Antibody Fv design against a bacterial PhnB-like domain-containing protein

Target sequence: MSGKIITAEFTLNGQKFLALDGGPYFHFNEAISMTLECENQQEIDYYWEKLSHVKEAEQCGWVKDQFGLSWQIVPHNMAELLQTEAQMKALMKMKKIVIRELENAGK

Starting Fv, with VH and VL each numbered sequentially: VH: QVQLQQSGPRLVRPSQTLSLTCAISGDSITKFPFLSSWIRQSPSRGLEWLGRTYGSSSGRNEYAVSVKSRITVNPDTSRNQFTLQLNSVTPEDTALYYCAREFIYLDIFGQFYWGQGTLVTVSS VL: QSALTQPASVSGSPGQSITISCTGTSSDIGGYNYVTWYQQHPDKAPKVLLYYVNYKGSGVSSRFSGSKSGNTASLTISGLQAEDQADYHCSSVASDGRTVFGGGTKLTVL

A model of the two together, with the target as the first chain:
Amino acid sequence: MSGKIITAEFTLNGQKFLALDGGPYFHFNEAISMTLECENQQEIDYYWEKLSHVKEAEQCGWVKDQFGLSWQIVPHNMAELLQTEAQMKALMKMKKIVIRELENAGK
Amino acid sequence: QVQLQQSGPRLVRPSQTLSLTCAISGDSITKFPFLSSWIRQSPSRGLEWLGRTYGSSSGRNEYAVSVKSRITVNPDTSRNQFTLQLNSVTPEDTALYYCAREFIYLDIFGQFYWGQGTLVTVSS
Amino acid sequence: QSALTQPASVSGSPGQSITISCTGTSSDIGGYNYVTWYQQHPDKAPKVLLYYVNYKGSGVSSRFSGSKSGNTASLTISGLQAEDQADYHCSSVASDGRTVFGGGTKLTVL
């Protein structure tokens, strides 16, 4: 008997998910990610600390958790913070998004 | 500071393969959400996008219809560079070739970093 | 053949406003906001002037603005200056993920 399917159910932000343990043969990649829209810097900092597990994957608001799932931890108004090339280039240098730095780059 | 440095031959004979290299400094080729692309420019055709690589292990690439049967764009993560290979060239492939780094975040897209350009002549 | 249509040339006198058009289809300019404008001076690589229709590139004057309506994007340069003499290119991303460029427009400042 090859392949033992192990499943777990969990809820995140009111949405139910079914996790499937496919063993070591399958890996997440960055083509699929979850987005967390945060109200303020404190919420960004909170989720960054709780979710980031792979230090090398930290870039532009992206983290990879302990299961290899990618997350984008962004302010809810991110599009408004990227209206200039200076803001885009500031984002390009960030790991965790710092809202004030994007606001200042726009001035 | 991100910089793109191009290298490769400036003269290629018809029917041969044009190969160009773009080395990236100040950034990683695998840094998501950056993409890497090749564009060429000629007086008769203007700017032509040739293709892009996502630089990830997925190996996803997109190519212009006009060259899709002859082109390969390859990332080289160990050297932090990416290459253009264009097979079976003709004099119509004579152009100024640019590499570029593209950035996409949400639905916002731009090609903010360009190499210096390499003029490639295809002739006997 | 370019996928987007631009006039081959436009001209204007210092102080005037000029507009350069870039016409595509519902599968590119009409369907998405990926419109990018590039300024290119002789012997230089293109430089991003505007992106996302009207977002500003580095050091770009407020004299440059972009818009779109239907399948046509427009670059407007107000208060035309001699240093604005250059080639101007537009691009977009089509629904199949491919980037498409216009044929380019030579702007002459009289």

All structures and binding outcomes here are computed predictions, not experimental measurements.

1. In CDR-H1, VH takes F to M at position 32 and P to L at position 33, and the design outperforms the start in silico. VH M32 stays against target Q59 and W62 but gives up E30 and a backbone hydrogen bond to Q59. VH L33 reaches target W62 as well as C60. Fuller nonpolar cover of the tryptophan may explain the gain, though neither edit is tested alone. This becomes the working design.

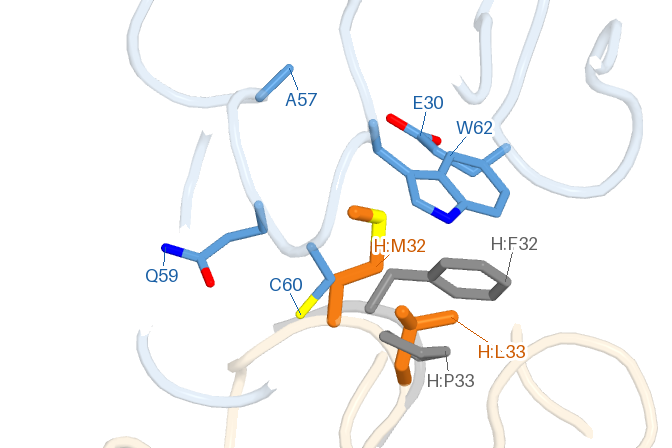
VH F to M at position 32 and P to L at position 33 near target Q59, C60 and W62, with old side chains gray, new ones orange and target residues blue. Only one of the repeated predictions is pictured each time, with dashes for its possible hydrogen bonds; the discussion ignores those that don't recur across predictions.

2. VH F to N at position 112, VH Y to L at position 113 and VL S to D at position 58 rank lower than the working design. The two CDR-H3 rings had together covered target E85, M88, K89 and M92. VH N112 only hydrogen-bonds to target E85, and VH L113 finds no lasting partner. A salt bridge from VL D58 to target K89 apparently cannot repay the lost packing.

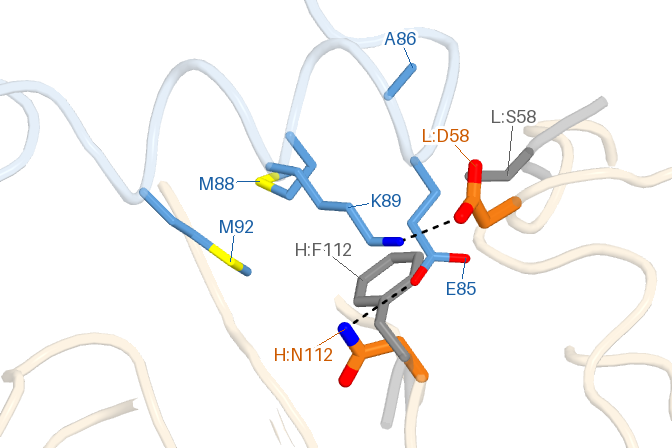
VL S to D at position 58 and VH F to N at position 112 near target E85, M88 and K89.

3. With VL Y to Q at position 51 and S to N at position 58, the design ranks far lower. The framework tyrosine had rested on target T84, E85 and M88, and the CDR-L2 serine had hydrogen-bonded to E85. Losing the ring may matter, but the new complex is too uncertain to interpret.

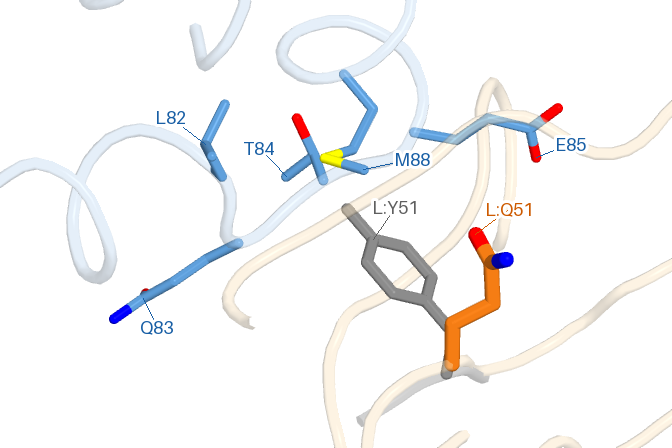
VL Y to Q at position 51, overlaid on the earlier design's pose, near target T84, E85 and M88.

4. VL takes Y to F at position 51, Y to R at position 55 and R to K at position 98, and the design ranks higher. VL F51 loses the hydrogen bonds to the target backbone yet still lies against T84, E85 and M88, suggesting that the ring matters more than the hydroxyl. In CDR-L2, VL R55 hydrogen-bonds to the backbone of target L82, where tyrosine had bonded to that of A79. VL K98 makes no persistent contact. All three edits enter the working design, their separate effects unknown.

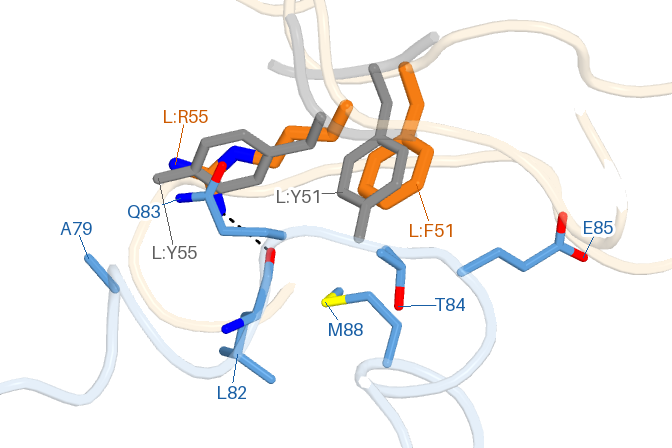
VL Y to F at position 51 and Y to R at position 55 near target L82, Q83 and M88.

5. Combining VH Y to R at position 105, VH L to F at position 106 and VL R to S at position 55 underperforms heavily in silico. VH Y105, in CDR-H3, had hydrogen-bonded to the backbone of target C60 and nestled against M78, L82 and L91. A charge probably suits that nonpolar patch poorly, although no reliable model of this complex emerges.

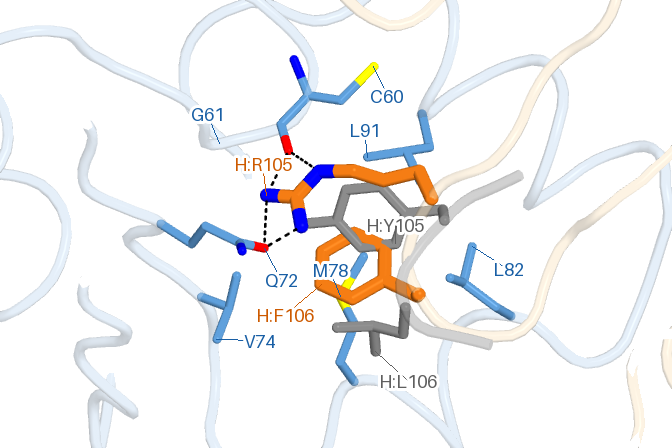
VH Y to R at position 105 and L to F at position 106 near target C60, M78 and L91.

6. In CDR-H3, VH L to R at position 106, G to V at position 110 and Y to E at position 113 rank higher. VH R106 exchanges packing against target M78 for glancing contacts there and around E37 and Q72, while VH V110 grazes target M88. VH E113 gives up the tyrosine's contacts with target K89 and M92, and VH F112 picks up K89. These contacts do not clearly explain the gain. The working design adopts all three edits.

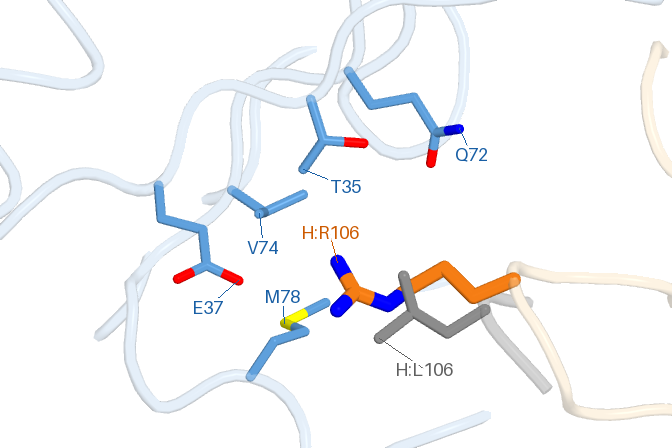
VH L to R at position 106 near target E37, Q72 and M78.

7. VH K to Q at position 31, VH E to F at position 113 and VL K to T at position 56 leave the design ranked much lower. VH F113 restores a ring against target K89 and M92, but VH Q31 leaves target Q59 and VL T56 loses a backbone hydrogen bond with target Q83. VH F103 also parts from target C60 and L91, so scattered losses may outweigh the local gain.

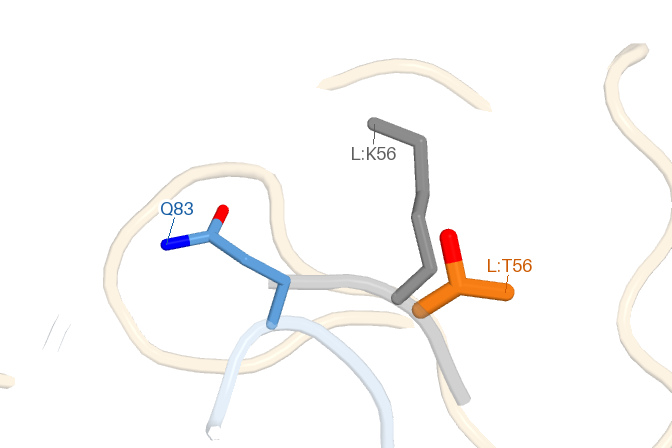
VL K to T at position 56 near target Q83.

8. The design with VH L to N at position 33, VH R to L at position 106 and VL F to Y at position 51 underperforms by a wide margin in silico. Polar VH N33 keeps target C60 but loses W62, consistent with a preference for nonpolar bulk there. The reversions may contribute too: VH L106 only brushes the target, and VL Y51 regains hydrogen bonds to its backbone but loses target E85.

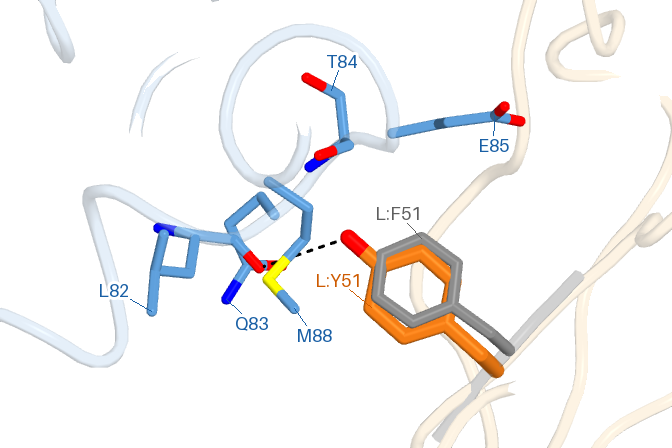
VL F to Y at position 51 near target L82, T84 and E85.

9. VH K to L at position 31 and VL S to V at position 58 rank far lower. VH L31 still meets target Q59 but has no amine to hydrogen-bond to the backbone of M92. VL V58 keeps the serine's contacts with target E85, while nearby VL K56 loses its backbone bond with target Q83. Either missing bond could contribute.

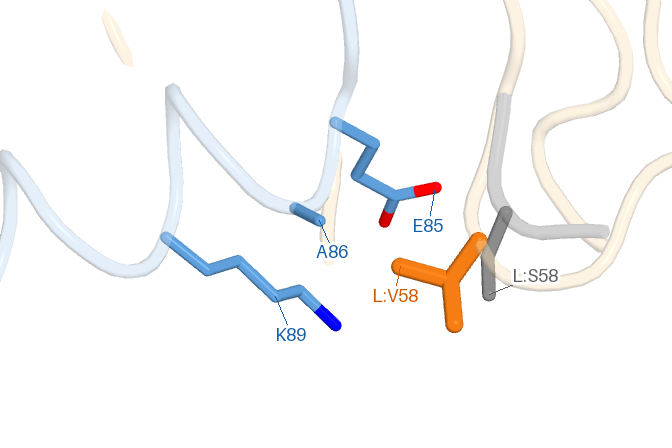
VL S to V at position 58 near target E85, A86 and K89.

10. After VH F to H at position 112, VL K to L at position 56 and VL S to Y at position 58, the design underperforms sharply in silico. VH F112 had spanned target E85, M88, K89 and M92 along one helix, whereas the smaller, more polar histidine reaches only M92. VL L56 also loses the backbone bond with target Q83. The new contact between VL Y58 and target A86 seems little compensation.

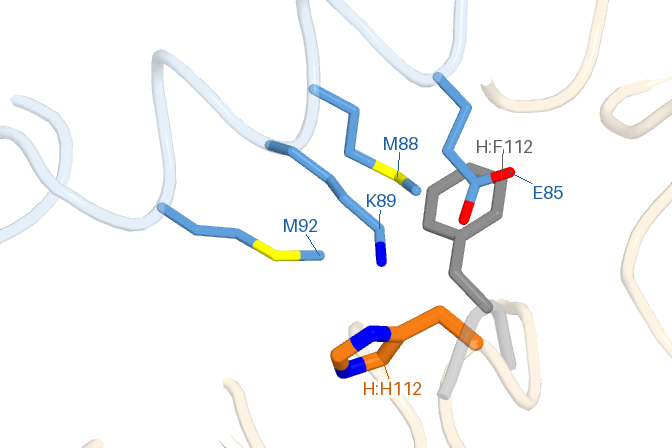
VH F to H at position 112 near target E85, M88, K89 and M92.

11. Pairing VH E to D at position 113 with VL F to M at position 51 gives a much lower rank. VH D113 forms a salt bridge with target K89, but VL M51 misses target T84, and VH F103 loses target M88 and L91. A flexible chain may support this region less well than a flat ring.

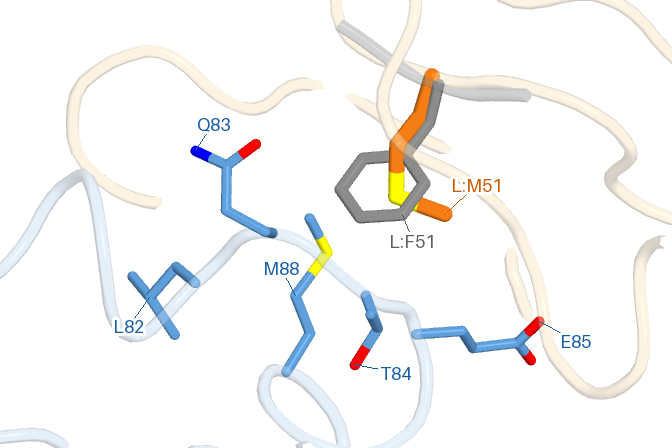
VL F to M at position 51 near target T84, E85 and M88.

12. VH F to M at position 103, VH R to Y at position 106 and VL S to H at position 58 strongly underperform in silico. In CDR-H3, VH M103 keeps target M88 and M92 and adds K89, but drops C60 and L91. VH Y105 loses its hydrogen bond to target C60 too. VH Y106 gains one to target Q72, yet the phenylalanine's reach from loop to helix appears more valuable.

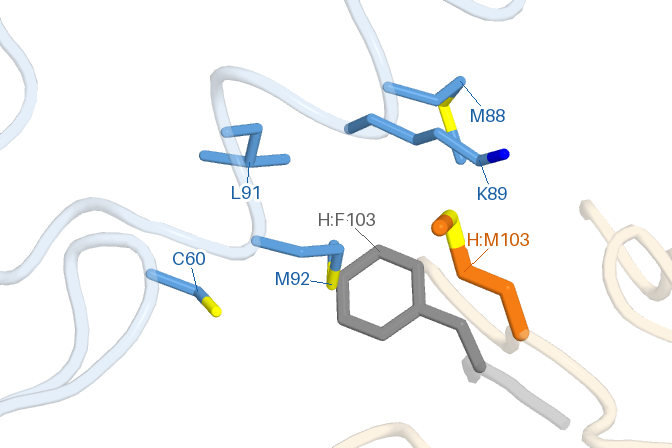
VH F to M at position 103 near target C60, M88, L91 and M92.

13. With VH L to I at position 33 and Y to D at position 105, the design ranks far lower. VH I33 retains target C60 and W62, whereas short, charged VH D105 abandons all the tyrosine's contacts and merely skims target Q72. VH F103 and I108 also lose packing. The aspartate is the likelier cause, though it is not tested alone.

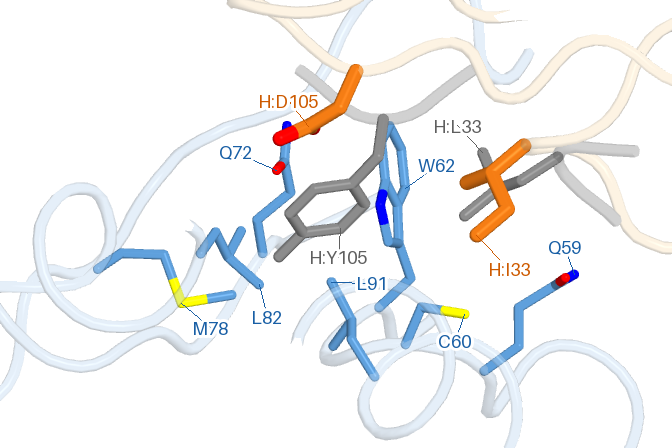
VH Y to D at position 105 and L to I at position 33 near target C60, W62, M78 and L91.

14. VH M to F at position 32, VH F to Q at position 34 and VL F to Y at position 51 underperform greatly in silico. VH F32 recovers its original contacts, but VH Q34 only grazes target M92, where the ring had packed. VL Y51 trades packing for hydrogen bonds to the target backbone, and VL K56 loses both its backbone bonds. Losses on both chains probably contribute.

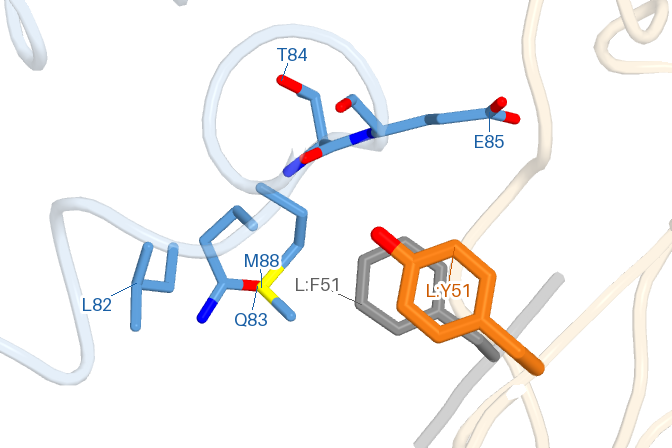
VL F to Y at position 51 near target T84, E85 and M88.

Design 6 is the best overall, carrying the edits of designs 1, 4 and 6, and it ranks far higher than the start in silico.

Its sequence: VH: QVQLQQSGPRLVRPSQTLSLTCAISGDSITKMLFLSSWIRQSPSRGLEWLGRTYGSSSGRNEYAVSVKSRITVNPDTSRNQFTLQLNSVTPEDTALYYCAREFIYRDIFVQFEWGQGTLVTVSS VL: QSALTQPASVSGSPGQSITISCTGTSSDIGGYNYVTWYQQHPDKAPKVLLFYVNRKGSGVSSRFSGSKSGNTASLTISGLQAEDQADYHCSSVASDGKTVFGGGTKLTVL

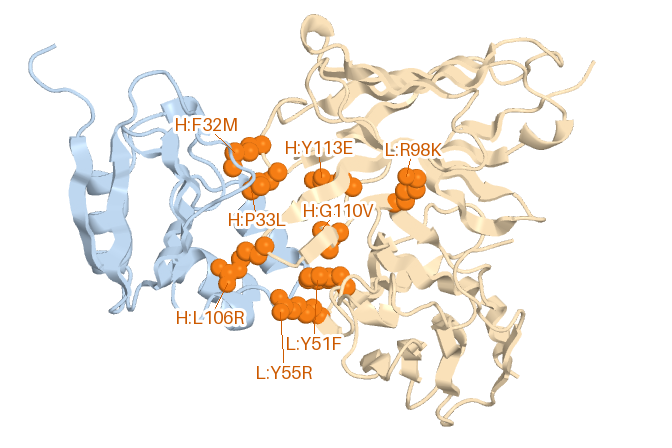
The whole final complex, with the target pale blue, the binder pale orange and side chains that differ from the start as orange spheres.

The predictions favor nonpolar cover of target C60, W62, M78, L82, M88, L91 and M92. Aromatic rings at VH 34, 103, 105 and 112 and VL 51 provide most of it, supported by VH M32, L33 and I108. Tyrosine suits VH 105, where it also hydrogen-bonds, while phenylalanine suffices at VL 51. Around this core, the favored design hydrogen-bonds to the target backbone through VH K31, VL R55 and the main chain of VL K56, and keeps a small serine at VL 58 beside target E85. VH 113 needs no ring.

The predictions disfavor replacing core rings with polar, charged or flexible side chains. They also discourage trading existing contacts for a salt bridge to target K89, since every design that gains one ranks lower. Because the edits always come in groups, each of these preferences remains an inference.